# An antibody against a PTS mannose transporter subunit

The starting design was an antibody Fv lying across the helices of PTS mannose transporter subunit IIA from Exiguobacterium. All structures were modelled, and computation, not experiment, decided whether a change helped, hurt or left binding alone.

Target sequence: MEGTEELTLEQMAFMMILHSGNARSTIQEAIQTYKNGSYEAFEAQLATAREQLKEAHQTHFGQIQKEANGEKTDMSLLLLHAEDHLMSTQTMLDLTASLIEMMEQKIVNPNQEG

Starting antibody: VH: EVQLVESGGGLVQPGGSLRLSCAASGFTFNNLPMSWVRQAPGKGLEWVSVIIIESYIKYADSVKGRFTISRHNSKNTLYLQMNSLRAEDTAVYYCARVYQLRYVWGQGTTVTVSS VL: DIVMTQSPSFLSASVGDRVTITCRASQGNAILFAWYQQKPGKAPKLLIYAADKLQSGVPSRFSGSGSGTEFTLTISSLQPEDFATYYCQQDNISKPLTFGQGTKLEIK

Predicted complex (target, then binder):
């Protein structure tokens, strides 16, 4: 269920955690899909993870706007966790995409040293 | 598949203590909320506690001060330490976690508090 | 706390009937909303998550709808195995995860 435009900072942090966690799960499933031999299905799952992360980033943007308007409330550990979770998941997605693309190219040349 | 298995339930006298465990298998979601929910015999479902991070924990008023939720991330295990147990704490206790925007539940473990 | 009120609390219906159960929340900021089916002696079984999404393995005769403060579960053609108690569930982070009081569905 999507929240309303009037989410509290606590709810925004939770939505960031949920959406980035959902994307993280999708990335991990995509890795298993690639291990089972389907690069095309892997790419489709990564596209899904990118859409899920867009939801987390949209919530994050709403948080940034609240802070710019002077709302500096601090549930800072929960909010810090939410930002950390979002950014680490983005890094996980980007790294997974790059590494699997590189591995796909090297499958043609299995004895190539790097 | 993600699977949650509760353990540690049993028969205990009023005033006693029990520690429930919930083991996750299949995959770990260390950064997602985990909850305990209970159902007394013949009654509806009652939320007990949630942990998101160690500094964000909430309890139902009926258990506050007596129950402690905790999580061991490297073991994929959730705990509920129940102290000063009362007859009204008799229930099946389920652990639950959010996965793909929905709650996944374990099979439950039964706690009976009686003389 | 957010109060979840289910309507009706008890329902008797015939096989083949269309059945609707309503859940109203005292506040409209639910982030996760779900419907569960529970048979005697069994753990709750997820039917609908995110208000309107059907859980894998659940028959298509089940559907959910709603947003804000009002949500519905619909069984389009009641089957004998649908005898059970149904619960709605919301999670709003700011208030405890809460459940409706349950709707007991009996087959005539």
């Amino acid at each position: 269920m999507e929240g309303t435009e009037e989410l509290t900072l606590e709810q925004m942090a939770f939505m960031m955690i949920l959406h980035s966690g959902n994307a993280r799960s999708t990335i991990q499933e995509a890795i298993q899909t690639y291990k089972n031999g389907s690069y095309e299905a892997f790419e489709a799952q990564l596209a899904t993870a990118r859409e899920q992360l867009k939801e987390a980033h949209q919530t994050h943007f709403g948080q940034i706007q609240k802070e710019a308007n002077g709302e500096k409330t601090d549930m800072s550990l929960l909010l810090l966790h939410a930002e950390d979770h979002l950014m680490s998941t983005q890094t996980m997605l980007d790294l997974t995409a790059s590494l699997i693309e590189m591995m796909e190219q090297k499958i043609v040349n299995p004895n190539q040293e790097g | 598949e993600v699977q949650l298995v509760e353990s540690g339930g049993g028969l205990v006298q009023p005033g006693g203590s029990l520690r429930l465990s919930c083991a996750a298998s299949g995959f770990t979601f260390n950064n997602l909320p985990m909850s305990w929910v209970r159902q007394a015999p013949g009654k509806g479902l009652e939320w007990v506690s949630v942990i998101i991070i160690e500094s964000y924990i909430k309890y139902a008023d009926s258990v506050k001060g007596r129950f402690t939720i905790s999580r061991h991330n490297s073991k994929n295990t959730l705990y509920l330490q129940m102290n000063s147990l009362r007859a009204e704490d008799t229930a099946v206790y389920y652990c639950a976690r959010v996965y793909q925007l929905r709650y996944v539940w374990g099979q439950g473990t039964t706690v009976t508090v009686s003389s | 706390d957010i109060v979840m009120t289910q309507s009706p609390s008890f329902l008797s219906a015939s096989v083949g009937d269309r059945v609707t159960i309503t859940c109203r929340a005292s506040q409209g900021n639910a982030i996760l909303f779900a419907w569960y089916q529970q048979k005697p002696g069994k753990a709750p079984k997820l039917l609908i998550y995110a208000a309107d999404k059907l859980q894998s393995g659940v028959p298509s005769r089940f559907s959910g709808s709603g947003s804000g403060t009002e949500f519905t579960l619909t069984i389009s053609s009641l089957q004998p195995e649908d005898f059970a108690t149904y619960y709605c569930q919301q999670d709003n982070i700011s208030k405890p995860l809460t459940f409706g009081q349950g709707t007991k569905l009996e087959i005539k």

Numbering runs sequentially along each chain. Binder residues are labelled heavy or light, and the others belong to the target.

In the middle of the site, heavy Pro33, heavy Ile52 and light Ile93 lay against Phe14, while heavy Val98 and light Leu32 covered Leu18. At one end, light CDR3 hydrogen-bonded to Glu10 and Gln11, and heavy Lys58 formed a salt bridge with Glu10. Heavy CDR1 and CDR2 reached a second helical stretch bearing Leu77, Leu78, His81 and His85.

## Along the target's helices

The first mutant combined heavy L32F and heavy L101W. Leu32 had only grazed the target's Ile17 and Gly21, and Leu101 its Leu18 and Asn22. The pair was predicted to impair binding. The phenylalanine met Gly21, and the tryptophan spread over Met15, Leu18, His19 and Asn22. More contact had not meant a better fit, though either ring could have been responsible.

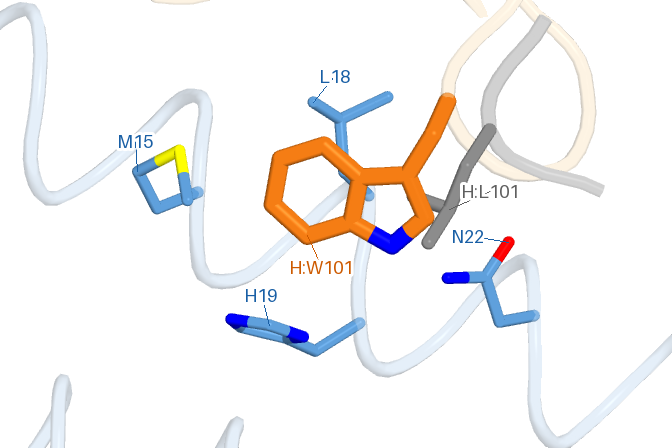
Heavy L101W beside Met15, Leu18, His19 and Asn22, with the old side chain gray, the new one orange and target residues blue. The close-ups each come from a single predicted structure, whose polar contacts are dashed; the discussion ignores those that don't recur across predictions.

Next came heavy N31D with light I93L. The asparagine had touched His81 and hydrogen-bonded to His85, and the isoleucine had contacted Gln11 and Phe14. This mutant was a better predicted binder and became the best design so far. Heavy Asp31 only brushed His81, but light Leu93 lay against Glu10 and Phe14, light Asp91 reached Phe14, and light Ser94 gained a hydrogen bond to Gln11. Light CDR3 may have seated better, or the acid may have suited the nearby histidines.

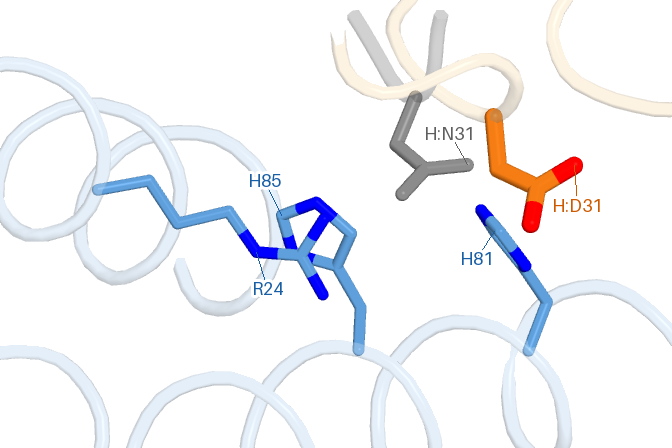
Heavy N31D with Arg24, His81 and His85.

On that background, heavy I53W replaced an isoleucine resting on Leu77 and His81. Binding was expected to be weaker. The tryptophan met Leu78 and His81, while light Ile31 and light Asp91 left Phe14, suggesting that a new shape here disturbed packing across the site.

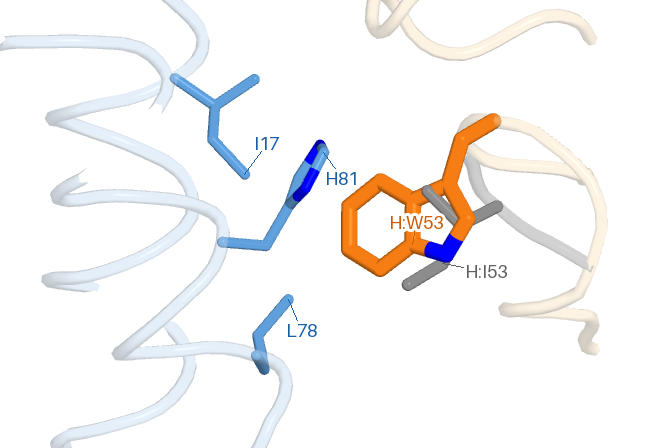
Heavy I53W near Ile17, Leu78 and His81, with the old binder laid onto the new pose.

## Light CDR3 and heavy CDR1

Light D91F put an aromatic ring in place of the aspartate touching Phe14. The mutant was inferior by the score. The ring also contacted Phe14, but heavy Lys58 lost its salt bridge to Glu10. Aspartate may have supported the local arrangement in a way that a hydrophobic partner could not.

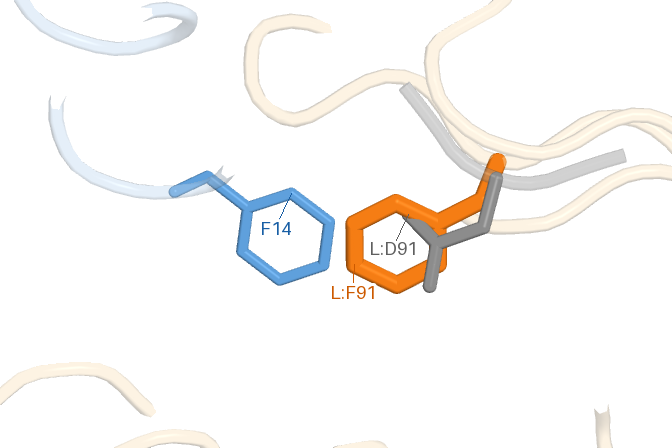
Light D91F beside Phe14.

Heavy S55M was then paired with light N92Y. The serine had lain against Leu77, and the asparagine had hydrogen-bonded to Gln11 through its backbone. The result was a poorer predicted binder. Both contacts survived, but light Ile31 and light Ser94 lost their hold on Gln11, so one of the larger side chains may have unsettled its neighbours.

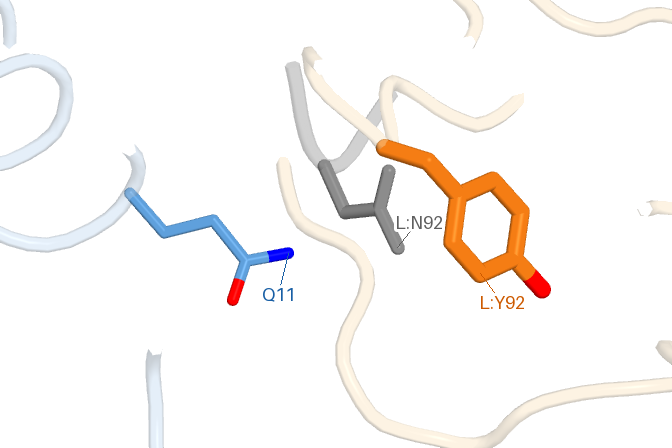
Light N92Y beside Gln11.

Heavy L32H changed a leucine that, in the best design so far, rested on Ile17. It was predicted to bind far more weakly. The histidine touched Asn22 and hydrogen-bonded to Ser25 and the Gly21 backbone, but the pose shifted and contacts with Phe14 and Leu18 were lost. As the earlier phenylalanine had hinted, a ring here may have fitted poorly against the helix.

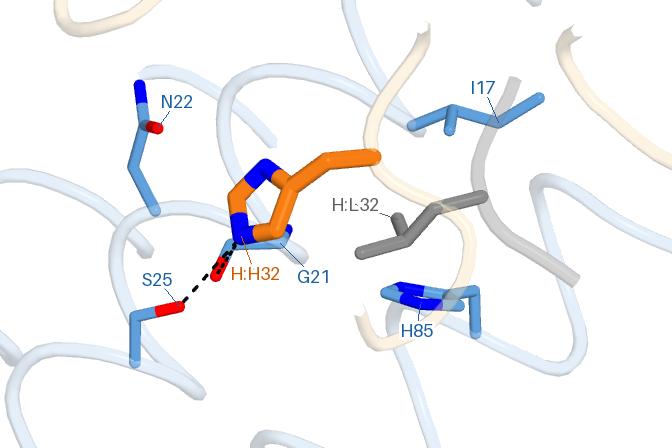
Heavy L32H among Ile17, Gly21, Asn22, Ser25 and His85.

Light N92M returned to the asparagine whose backbone bonded to Gln11. This substitution was predicted to impair binding. Methionine hardly reached Gln11, and light Ile31 and light Asp91 came off Phe14. Since the tyrosine mutant had kept the bond and also fallen behind, asparagine probably mattered for the shape of the loop.

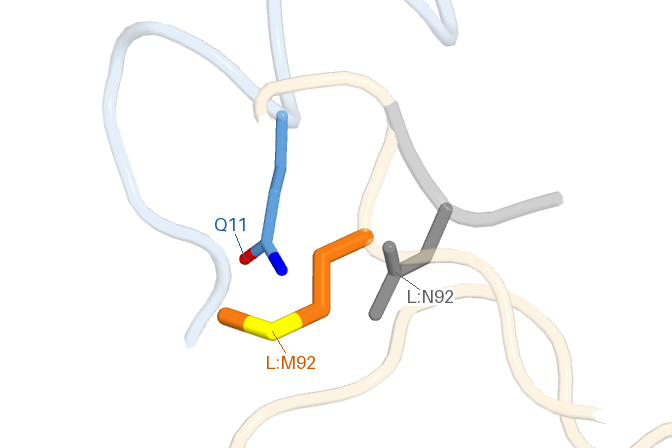
Light N92M beside Gln11.

With heavy D31H, an aspartate in glancing contact with His81 became histidine. The mutant was expected to be a weaker binder. The ring reached Arg24 and His85, while heavy Leu101 left Leu18 and Asn22. A small acid plausibly suited this arginine- and histidine-bearing patch better.

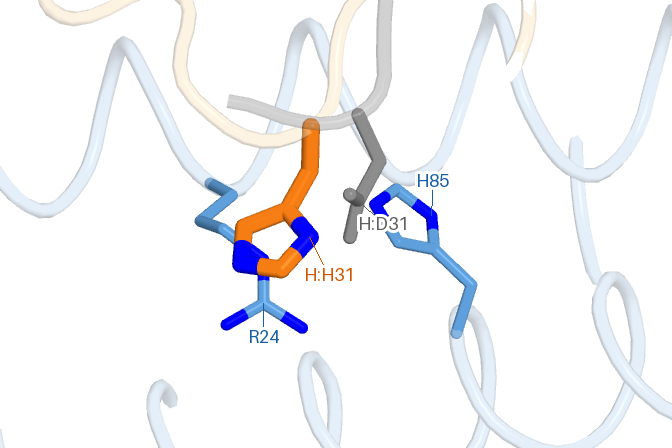
Heavy D31H near Arg24 and His85, with the old binder laid onto the new pose.

## Around the target's Leu18, Glu10 and His81

Heavy V98L and light D91S altered residues lying on Leu18 and Phe14, respectively. Together they were inferior by the score. The leucine stayed on Leu18, but the serine made no lasting contact, and light Ile31 also left Phe14. Thinner coverage of that ring was a possible cause, although neither substitution was tested alone.

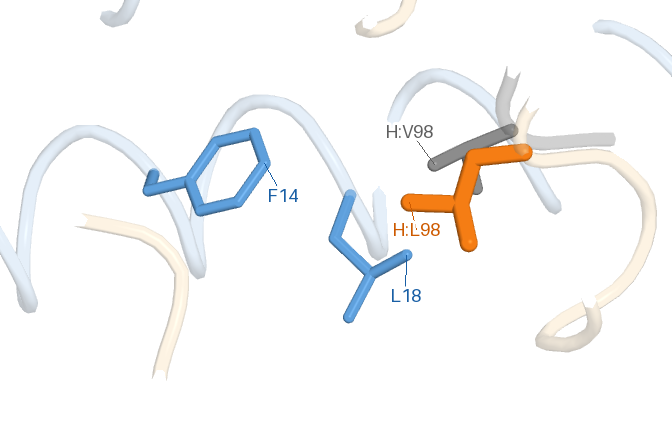
Heavy V98L with Phe14 and Leu18.

Heavy K58P exchanged the lysine salt-bridged to Glu10 for proline. The model predicted weaker binding. Proline had no stable contact with the target, and the bond from light Ser94 to Gln11 disappeared. The lost charge pair, or proline's constraint on the backbone, could have explained the decline.

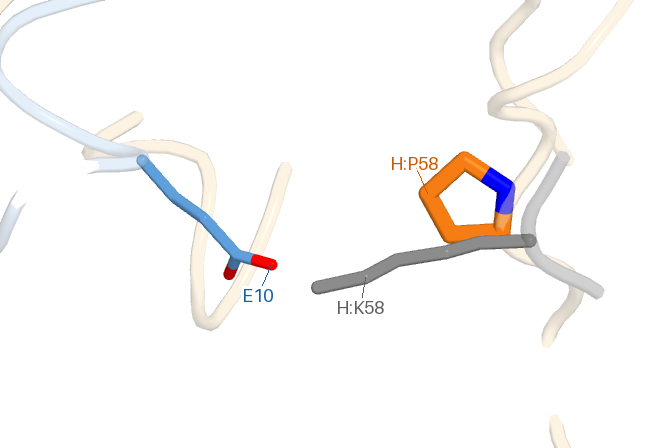
Heavy K58P with Glu10.

Another mutant joined heavy F29L, at a phenylalanine touching Arg24, with heavy I53L, at the isoleucine on Leu77 and His81. It was a poorer predicted binder. Heavy Leu29 lost touch with the target, heavy Leu53 kept only His81, and the pose moved. Both sites had given up contact, so either might have loosened the fit.

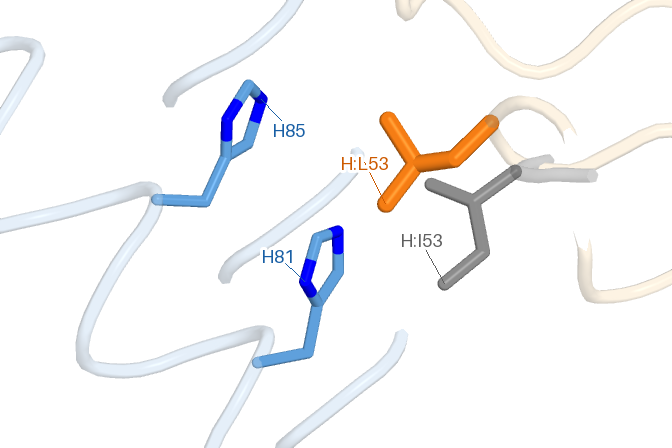
Heavy I53L near His81 and His85, with the old binder laid onto the new pose.

Light D91L offered an aliphatic replacement for the aspartate on Phe14. Again, binding was expected to weaken. Leucine still touched Phe14, but the heavy Lys58 salt bridge and the light Asn92 backbone bond were lost. Mutants carrying phenylalanine, serine or leucine here had all trailed, pointing to a role for the aspartate beyond simple packing.

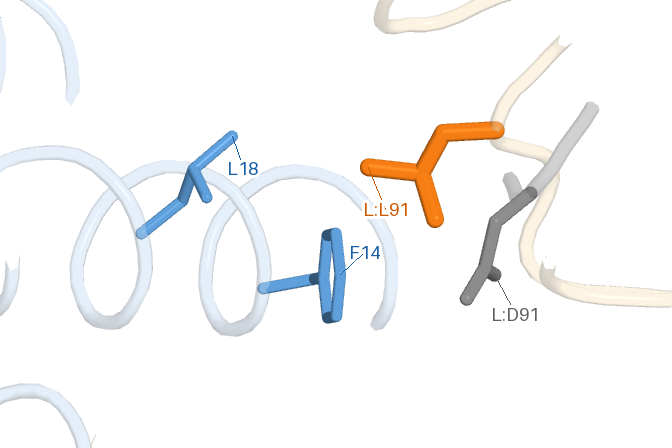
Light D91L with Phe14 and Leu18.

## The margins of the interface

Heavy M34T and light K95E changed residues that had no regular contact with the target. The mutant was predicted to bind more tightly and became the best design so far. Neither new residue engaged the target, although heavy Thr28 now met Gln28. The contacts did little to explain the gain, which may have come indirectly from loop shape or charge.

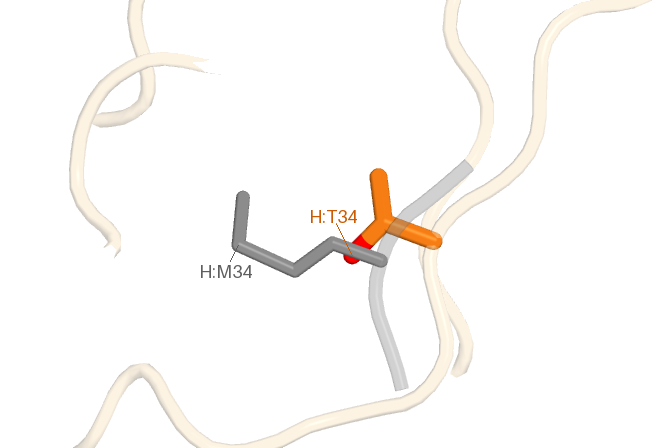
Heavy M34T, with no target residue close enough to be drawn.

From there, heavy F29D replaced the phenylalanine lying against Gly21 and Arg24. It was superior by the score and was carried forward. The aspartate formed a salt bridge with Arg24 and a hydrogen bond to His85, and heavy Leu32 settled on Ile17. A carboxylate probably complemented this basic patch in a way that neither phenylalanine nor leucine could.

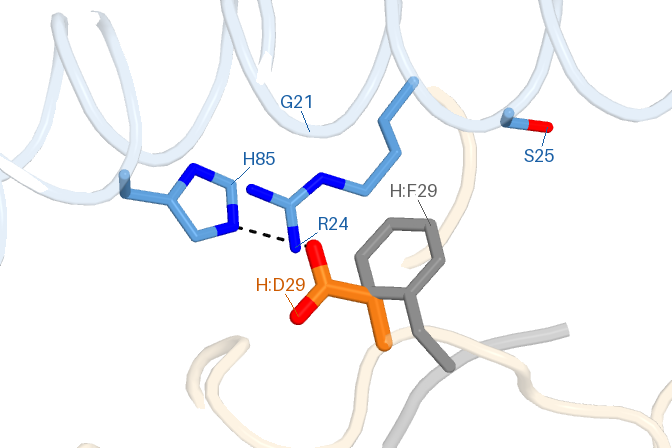
Heavy F29D among Gly21, Arg24, Ser25 and His85.

Heavy Y99H then altered a tyrosine hydrogen-bonded to Ser25. Predicted binding was essentially unchanged, and the tyrosine was kept. Histidine only skimmed Ser25, which suggested that the bond had contributed little.

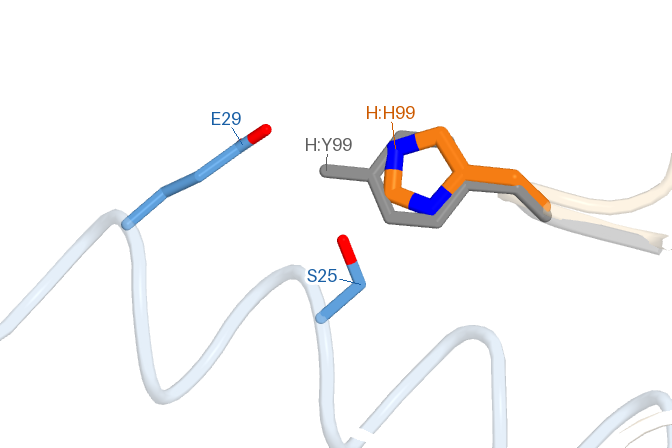
Heavy Y99H near Ser25 and Glu29.

## What this target wants from a binder

The best design overall carried heavy F29D, N31D and M34T with light I93L and K95E. It was a far better predicted binder than the start, with a confidently modelled interface.

Its sequence: VH: EVQLVESGGGLVQPGGSLRLSCAASGFTDNDLPTSWVRQAPGKGLEWVSVIIIESYIKYADSVKGRFTISRHNSKNTLYLQMNSLRAEDTAVYYCARVYQLRYVWGQGTTVTVSS VL: DIVMTQSPSFLSASVGDRVTITCRASQGNAILFAWYQQKPGKAPKLLIYAADKLQSGVPSRFSGSGSGTEFTLTISSLQPEDFATYYCQQDNLSEPLTFGQGTKLEIK

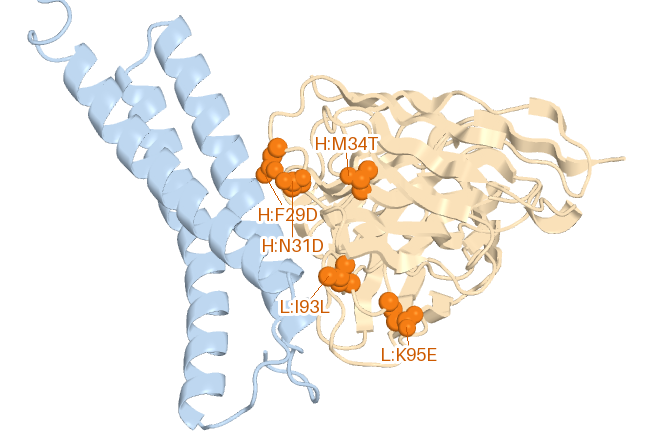
The final complex, with the target pale blue, the binder pale orange and side chains that differ from the start as orange spheres.

The predictions favored modest nonpolar side chains over the target's Phe14, Ile17 and Leu18: heavy Leu32, Pro33, Val98 and Leu101, and light Ile31, Leu32 and Leu93. Heavy Ile52 and Ile53 extended that cover to Leu78 and His81.

Around this core, they favored acids facing Arg24 and the histidines, most clearly at heavy position 29 and also at heavy 31. Glu10 and Gln11 took hydrogen bonds from heavy Tyr56, light Ser94 and the light Asn92 backbone. Light Asp91 and heavy Lys58 were best left in place, although the lysine's salt bridge was not among the final contacts.

The predictions argued against rings at heavy 31, 32 and 53, larger side chains at light 92, hydrophobic replacements at light 91 and proline at heavy 58. Above all, they favored new contacts that left the packing on Phe14 and Leu18 intact.